A tyrosine on one of the target's strands stood out at this site, cradled by the CDR1 loop of a nanobody binder, while the target's N-terminal helix formed the other main surface. The target was a PD(D/E)XK endonuclease domain-containing protein, or possibly one domain of it. Every structure and outcome here came from computational prediction, and none from an assay.

Target sequence: MAHETAKVGAVSEQLAVAILMANGWDVNIPVAVEAYDLIAEDPEDKRLKRIQVKTVKVRKDAGNKGQLVIKGVKSSGKVYTEDEAHYLAGLYGTYLFLVPNTGQTEYAAKDATQACKKWRTLTLDKRN

Starting nanobody: QVQLVESGGGSVQAGGSLRLSCVASGDTNLIFLMGWFRQAPGKEREGVAALIPFNGRTYYADSVKGRFTVSLDNAKNTVYLQMNSLKPEDTALYYCAAVGPGVKNVYDPDEYDYWGQGTQVTVSA

This is the structural model for those sequences.
């Protein structure tokens, strides 16, 4: 019997695929277990990109309240190396931030406005 | 910023039906999951039903399965709770709530970020 958390997590990955496809990416899901979730052809340069999907965390502590954070680590605590993933793709609502992976433990923006300026942002916008 | 406004509450006799509506506005692109919650006097707020707009997946608490139906009208950014075969124990203040991805328990009110004002449902014996 699947845990409710596991069922919801799978839908989040499906949403990331839908956002990428709506923005012209050709998405492939690997059959074998890999460090990354997806491999997809980027419409800007026609190159294949390895993509790890993450949920954006919003900090709530007083000094950083509202800061958007995307974690660059595996469950083991080790970073995704640049060879393992080109992008960490952060889901924020139905926005997807494509963060270039530089081997950091986390990537941050002070708010959503800065995130949209810092990172390539894809949406599941009905008007597109 | 997401705003949620509930409507459709009222008084009915046991066995009756009501349909609640929740209209979402603002940056609805922030919404991954919409839920209905209720709070009876002296009790904690409890999850009733939820829906993922992206794929239409629905969730129901055991106490309402078969009697309540959650549905979505994407064109109106409106989620509905159709409540049939109402019982006096369904009497509560009903809230609409919404949240982005990453939710672990769809029935946990602490996981939802956006809330409506609530609409009263009263079911008399």
């Amino acid at each position: 019997m699947a845990h409710e958390t596991a069922k919801v997590g799978a839908v989040s990955e499906q949403l990331a695929v839908a956002i990428l496809m709506a923005n012209g990416w050709d998405v492939n899901i690997p059959v074998a277990v890999e460090a990354y979730d997806l491999i997809a052809e980027d419409p800007e340069d026609k190159r294949l990109k390895r993509i790890q999907v993450k949920t954006v965390k919003v900090r709530k502590d007083a000094g950083n309240k509202g800061q958007l954070v995307i974690k660059g680590v595996k469950s083991s605590g080790k970073v995704y190396t640049e060879d393992e993933a080109h992008y960490l793709a952060g889901l924020y609502g139905t926005y997807l931030f494509l963060v270039p992976n530089t081997g950091q433990t986390e990537y941050a923006a002070k708010d959503a406005t800065q995130a949209c300026k810092k990172w390539r942002t894809l949406t599941l916008d009905k008007r597109n | 910023q997401v705003q949620l406004v509930e409507s459709g509450g009222g008084s009915v006799q046991a066995g009756g039906s009501l349909r609640l509506s929740c209209v979402a506005s603002g940056d609805t692109n922030l919404i991954f999951l919409m839920g209905w919650f209720r709070q009876a006097p002296g009790k904690e707020r409890e999850g009733v039903a939820a829906l993922i707009p992206f794929n239409g997946r629905t969730y129901y608490a055991d106490s309402v399965k078969g009697r309540f139906t959650v549905s979505l009208d994407n064109a109106k950014n409106t989620v509905y709770l159709q409540m049939n075969s109402l019982k006096p124990e369904d009497t509560a203040l009903y809230y609409c709530a919404a949240v982005g991805p990453g939710v672990k328990n769809v029935y946990d009110p602490d996981e939802y970020d956006y809330w409506g004002q609530g609409t009263q449902v009263t079911v008399s014996a």

Numbering ran sequentially along each chain and followed no antibody scheme. The tyrosine was the target's Tyr95, met by the binder's Asp27, Asn29 and Leu30, while the binder's Phe32, Ile52 and Phe54 lay along the helix. All mutations were in the binder, and each trial was built on and compared with the running best, initially the starting design.

Trial 1 made V103P in CDR3, where the valine only grazed Val8 of the target's helix. With it in place, predicted binding fell sharply, and no reliable pose emerged. Proline restricts the backbone and may have been hard for this version of the loop to accommodate.

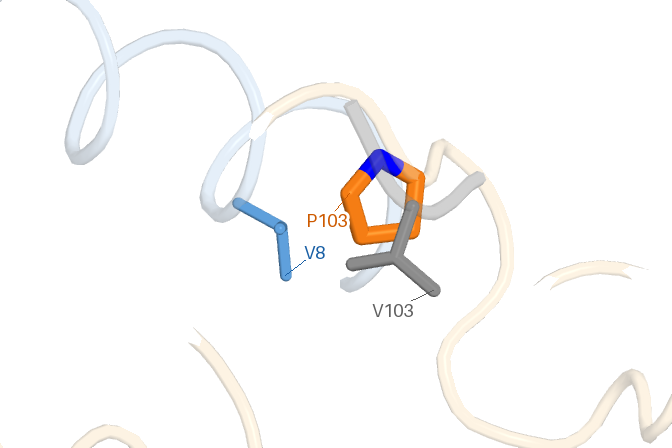
V103P beside the target's Val8, with the old side chain in gray, the new one in orange and target residues in blue. Here and below, any dashes link polar atoms that lie close in one sampled model; the description keeps to bonds found in a majority of the models.

Trial 2 combined Y59S+K104L. Tyr59 in CDR2 had rested against the target's Glu4, and Lys104 in CDR3 against its Thr5, with hydrogen bonds involving the backbone. When introduced into this binder, the pair severely impaired predicted binding. The complex could not be modelled with confidence, and the loss could not be assigned to either mutation.

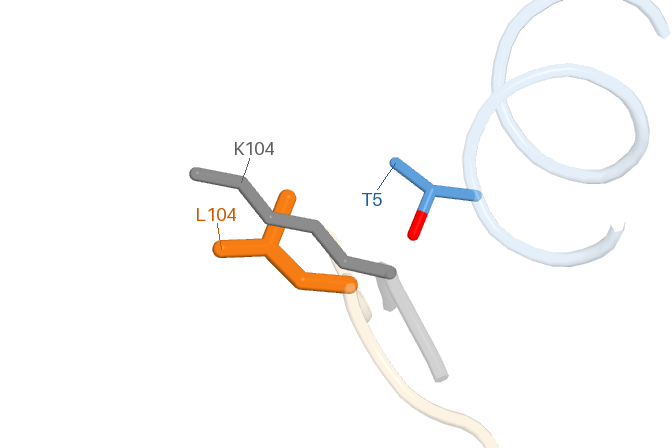
K104L beside the target's Thr5.

Trial 3 changed the same lysine alone, as K104Y. Our calculations indicated that this disfavored complex formation. The binder's placement became uncertain, perhaps because a bulky ring fitted poorly where the loop approached the target's Thr5.

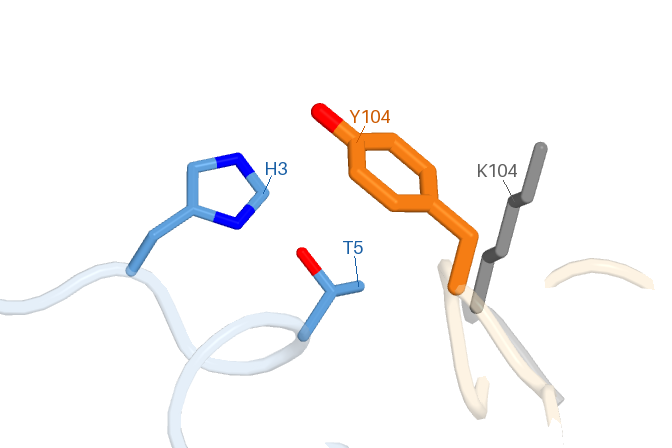
K104Y with the target's His3 and Thr5.

Trial 4 made N29V in CDR1, where the asparagine hydrogen-bonded to the target's Thr94, backbone to backbone, and leaned on its Tyr95. The predicted effect was weaker binding, with no dependable pose. Valine is nonpolar and branches close to the backbone, so it may not have supported the loop shape that this pairing needed.

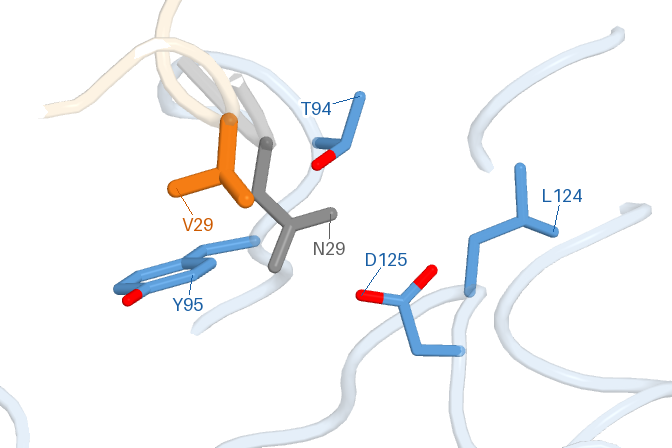
N29V near the target's Thr94, Tyr95, Leu124 and Asp125.

Trial 5 made R57T in CDR2, where the arginine lay against the target's Lys7, putting like charges together. With this mutation, the complex was predicted to form about as readily as before. The threonine just brushed the target's Val11, and the binder's Asp113 gained a salt bridge to the target's Lys60. Relieving the repulsion was apparently not enough, and the running best stood.

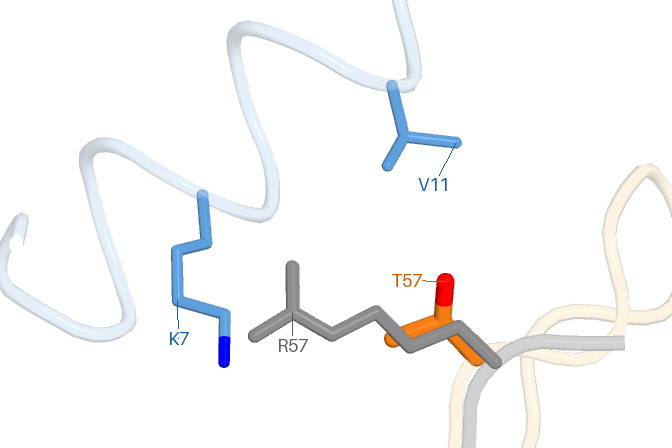
R57T with the target's Lys7 and Val11.

Trial 6 replaced the same arginine through R57N. Recognition of the target was predicted to improve, and this design became the running best. The asparagine also only brushed the target's Val11, while the binder's Asp27 stopped packing against Tyr95. Losing the positive charge near Lys7 may have helped, but threonine had done that too, and the contacts did not explain the difference.

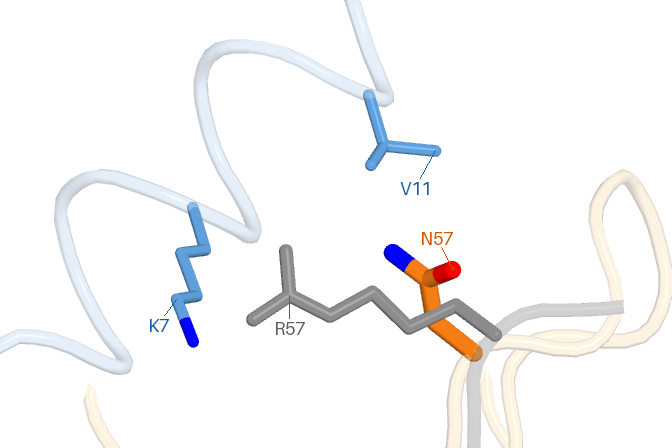
R57N with the target's Lys7 and Val11.

Trial 7 made P101V in CDR3, where the proline sat against the target's Leu91 and Gly93. With it in place, predicted binding rose, and it joined R57N in the running best. The pose shifted, bringing the valine against the target's Tyr92. The binder's Asp27 regained its packing with Tyr95, Asn29 gained a hydrogen bond to Thr94, and Ile52 reached Val8, although Lys104 drew away from Thr5. Releasing proline's constraint while keeping a small hydrophobic side chain probably let the binder seat itself better.

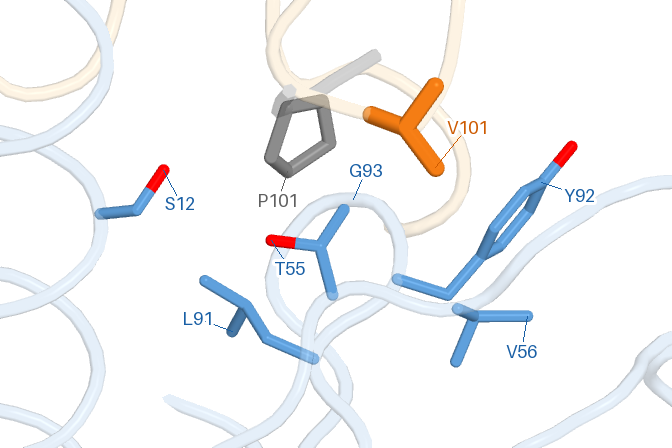
P101V among the target's Ser12, Thr55, Val56, Leu91, Tyr92 and Gly93.

Trial 8 combined D27I+Y59L. Asp27 had both hydrogen-bonded to and packed against the target's Tyr95, whereas Tyr59 now only skimmed its Glu4, Lys7 and Val8. When introduced together, these impaired predicted binding. The leucine settled against Glu4, but the isoleucine kept only a faint contact with Tyr95. The lost hydrogen bond was a plausible cause, though the pair did not isolate it.

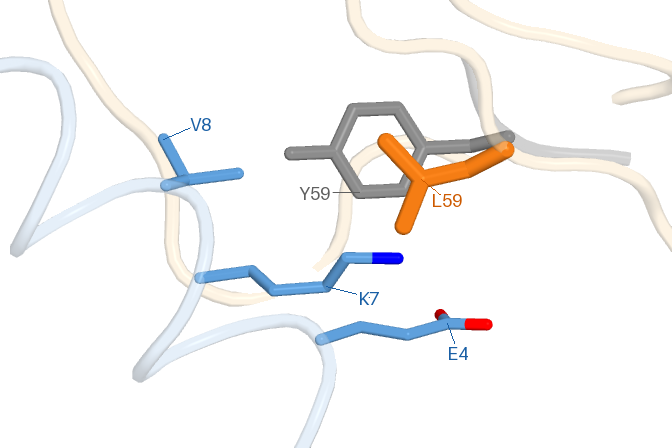
Y59L with the target's Glu4, Lys7 and Val8.

Trial 9 made F32I in CDR1, where the ring bridged the target's helix, at Val8, Val11 and Leu15, and its loop residue Gly93. Our calculations indicated that this strongly disfavored complex formation. The isoleucine retained only Leu15 and Gly93. Elsewhere, the binder's Val101 left Tyr92, and its Asp113 lost the salt bridge to Lys60 that the running best also had. A shorter, branched side chain probably could not span this patch.

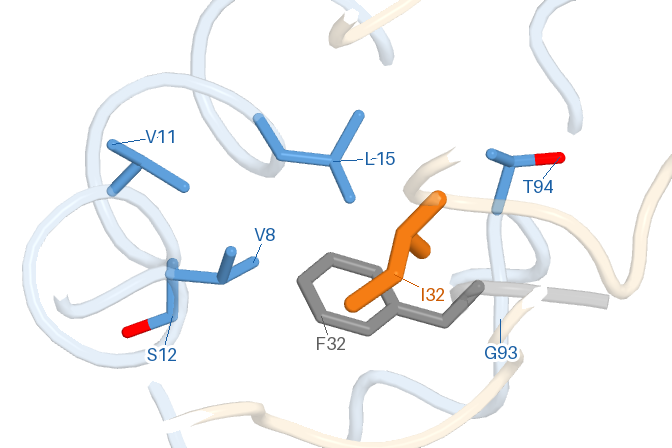
F32I with the target's Val8, Val11, Leu15 and Gly93.

Trial 10 combined N55V+V103F. Asn55 in CDR2 had been in light contact with the target's Val11 and Gln14, and Val103 with its Val8. The expected effect was weaker binding. The new valine packed against Val11 and the phenylalanine against Val8, but the binder's Ile52 lost Val8 and its Phe54 lost Val11. The added hydrophobic groups seemed to displace existing contacts, with neither mutation separately accountable.

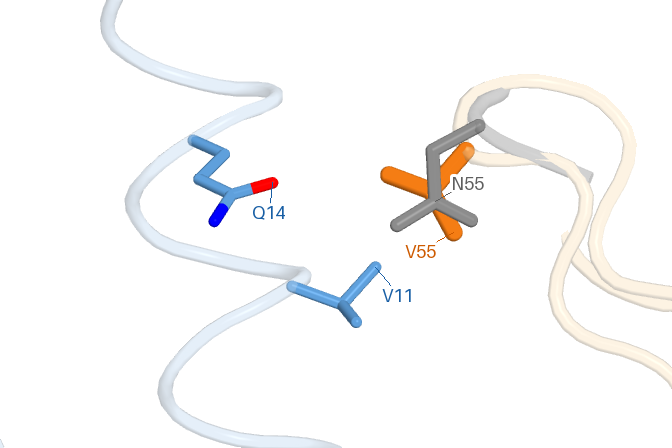
N55V with the target's Val11 and Gln14.

Trial 11 made F32M, again replacing the ring that lay between the target's helix and Gly93. With this mutation, the complex was predicted to form less readily. The methionine held only Val11, and the binder's Phe54 lost its contact with that residue. As with isoleucine, hydrophobicity alone fell short, suggesting that the ring's broad, flat shape mattered.

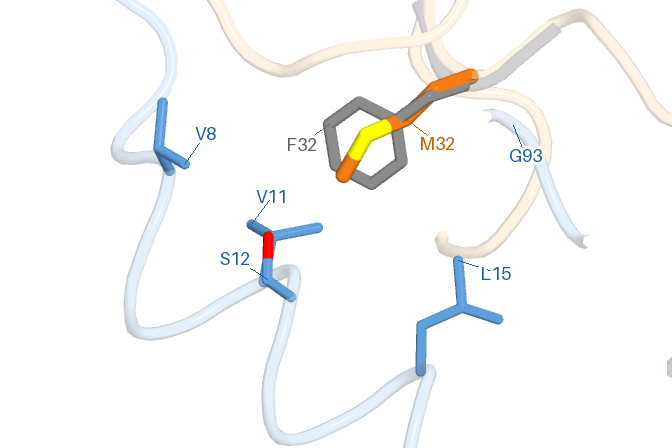
F32M with the target's Val8, Val11, Leu15 and Gly93.

Trial 12 made N29F, replacing the asparagine that hydrogen-bonded to the target's Thr94 and touched its Tyr95. Recognition was predicted to deteriorate greatly, and no credible pose was found. Together with the valine result, this suggested that the position needed a compact polar side chain, even next to an aromatic target residue.

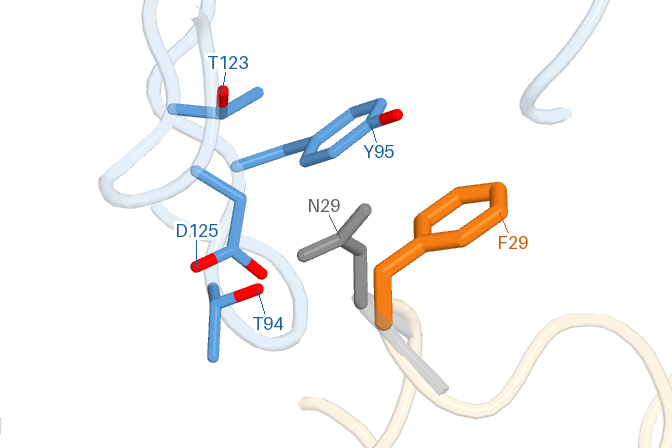
N29F near the target's Thr94, Tyr95, Thr123 and Asp125.

Trial 13 made I31N in CDR1, where the isoleucine made only glancing contact with the target's Gly93 and Thr94. With it in place, predicted binding fell steeply and the pose became unreliable. Such slight contacts did not explain the loss, though the isoleucine may have helped hold CDR1 in shape.

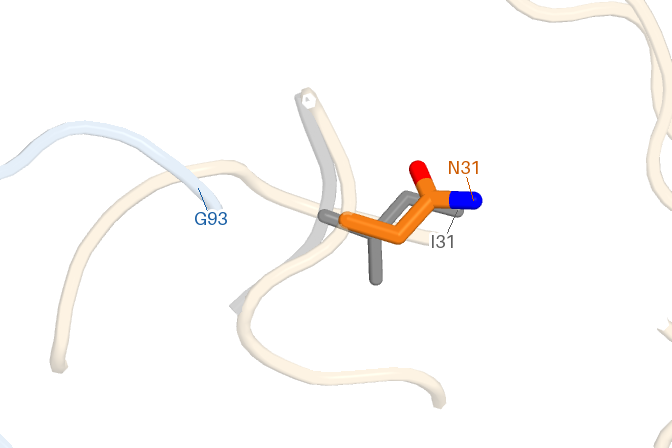
I31N beside the target's Gly93.

Trial 14 combined F32M+Y59R, changing the ring on the target's Val8, Val11, Leu15 and Gly93 and the tyrosine that skimmed its Glu4, Lys7 and Val8. When introduced into this binder, they greatly impaired predicted binding and left no trustworthy pose. F32M alone had cost less, so the arginine probably added harm, perhaps by bringing positive charge back toward Lys7.

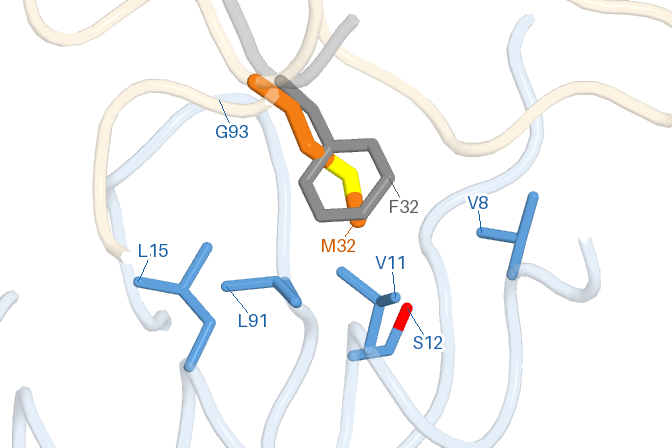
F32M among the target's Val8, Val11, Ser12, Leu15, Leu91 and Gly93.

Trial 15 combined D27W+F32Q, replacing the aspartate bonded to the target's Tyr95 and the ring that reached from its helix to Gly93. Our calculations indicated that the pair heavily disfavored complex formation, and the binder could not be placed with confidence. Either a bulky group in place of the aspartate or a polar amide on the hydrophobic patch could have been responsible.

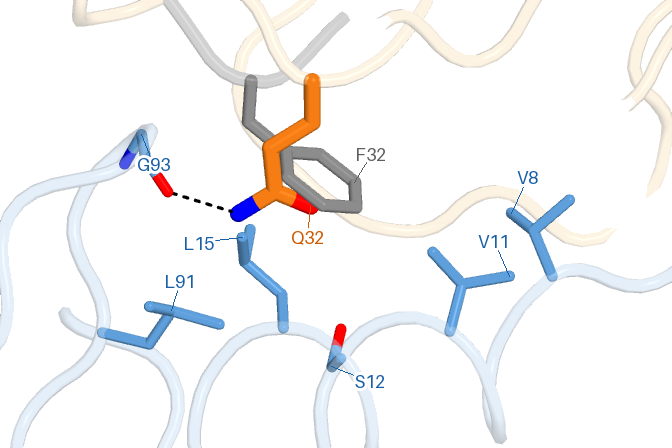
F32Q among the target's Val8, Val11, Ser12, Leu15, Leu91 and Gly93.

Trial 16 combined V103P+K104D in CDR3. In the running best, Val103 was only loosely in contact with the target's Val8, and Lys104 with its Thr5. The predicted effect was stronger binding, and both mutations were carried forward. The proline grazed Thr5 and Val8, while the aspartate packed against Thr5. A short acidic side chain may have suited the start of the helix, where negative charge is often favorable. V103P had fared badly in trial 1, but both its neighbor and the pose had since changed, so neither mutation could take sole credit.

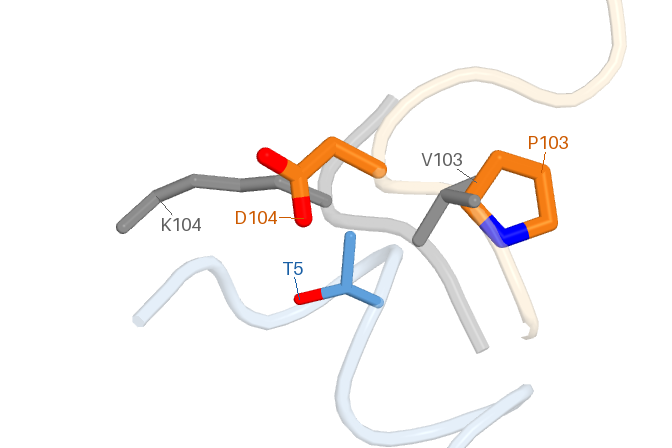
V103P+K104D beside the target's Thr5.

Trial 17 combined I31Q+G100V. Ile31 had lightly touched the target's Gly93 and Thr94, and Gly100 in CDR3 had formed a backbone hydrogen bond with Gly93. With these mutations, the complex was predicted to form less readily. The glutamine just reached Thr94, and the valine kept the backbone bond while adding contact with Tyr92. However, the binder lost Asn55's packing against Val11, Asp113's salt bridge to Lys60 and Tyr114's hydrogen bond to Tyr92. Crowding at position 100 or a polar residue at 31 may have disturbed the fit.

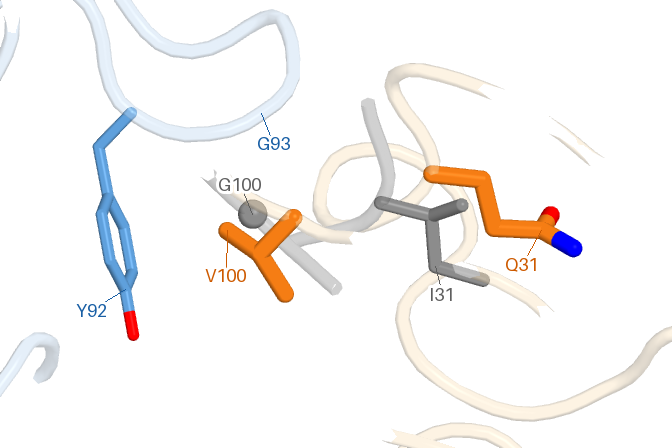
I31Q+G100V with the target's Tyr92 and Gly93.

Trial 18 made D27L, replacing the aspartate that lay against the target's Tyr95 and hydrogen-bonded to it. Recognition was predicted to deteriorate. The leucine found no lasting contact with the target. This agreed with the isoleucine and tryptophan trials and suggested that hydrophobic bulk could not replace the polar interaction.

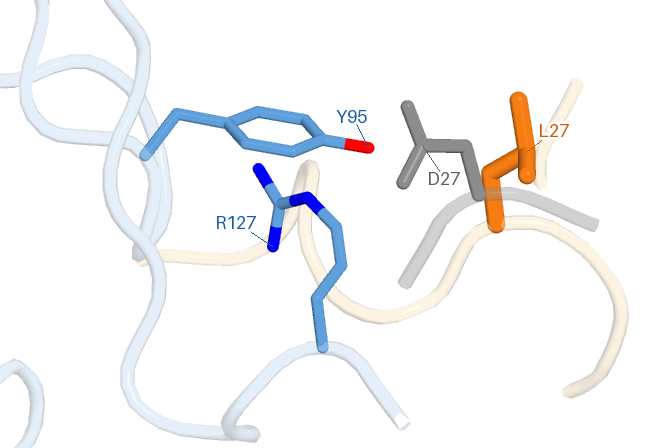
D27L with the target's Tyr95 and Arg127.

The best design overall came from trial 16 and carried R57N+P101V+V103P+K104D. It was predicted to bind far better than the starting nanobody, with moderate confidence in the modelled interface.

Final nanobody: QVQLVESGGGSVQAGGSLRLSCVASGDTNLIFLMGWFRQAPGKEREGVAALIPFNGNTYYADSVKGRFTVSLDNAKNTVYLQMNSLKPEDTALYYCAAVGVGPDNVYDPDEYDYWGQGTQVTVSA

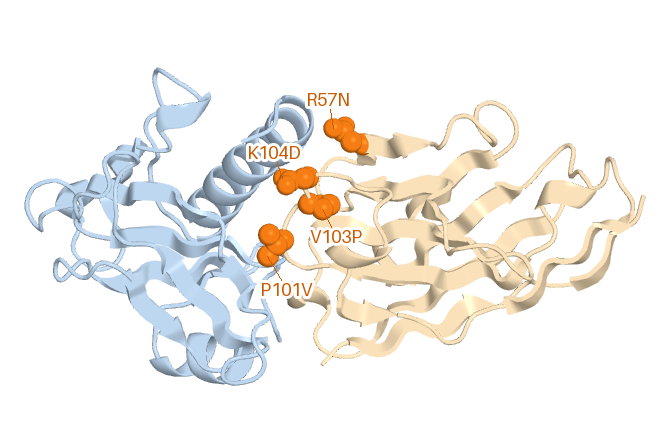
The whole final complex, with the target in pale blue, the binder in pale orange and side chains that differ from the start as orange spheres.

For the target's Tyr92 to Tyr95 stretch, the predictions favored polar side chains at binder positions 27 and 29, with aspartate bonding to Tyr95 and asparagine to Thr94. Leu30 lay against both tyrosines, and isoleucine was preferred at 31 despite its slight contact. From CDR3, Gly100 paired with the backbone of Gly93, and valine at 101 suited Tyr92 better than proline. Tyr114's hydrogen bond to Tyr92 and Asp113's salt bridge to Lys60 completed this side, though neither binder residue was varied.

For the target's helix, the predictions favored phenylalanine at binder position 32, covering Val8, Val11 and Leu15. Beside it, Ile52 and Asn55 met Val11, and Phe54 reached Gln14, Leu15, Ala18 and Leu124. Asparagine was preferred at 57, and proline at 103 together with aspartate at 104 suited the end near Thr5. The predictions argued against hydrophobic replacements at 27, 29 and 104, polar ones at 31, loss of the ring at 32 and, more tentatively, positive charge near the target's Lys7.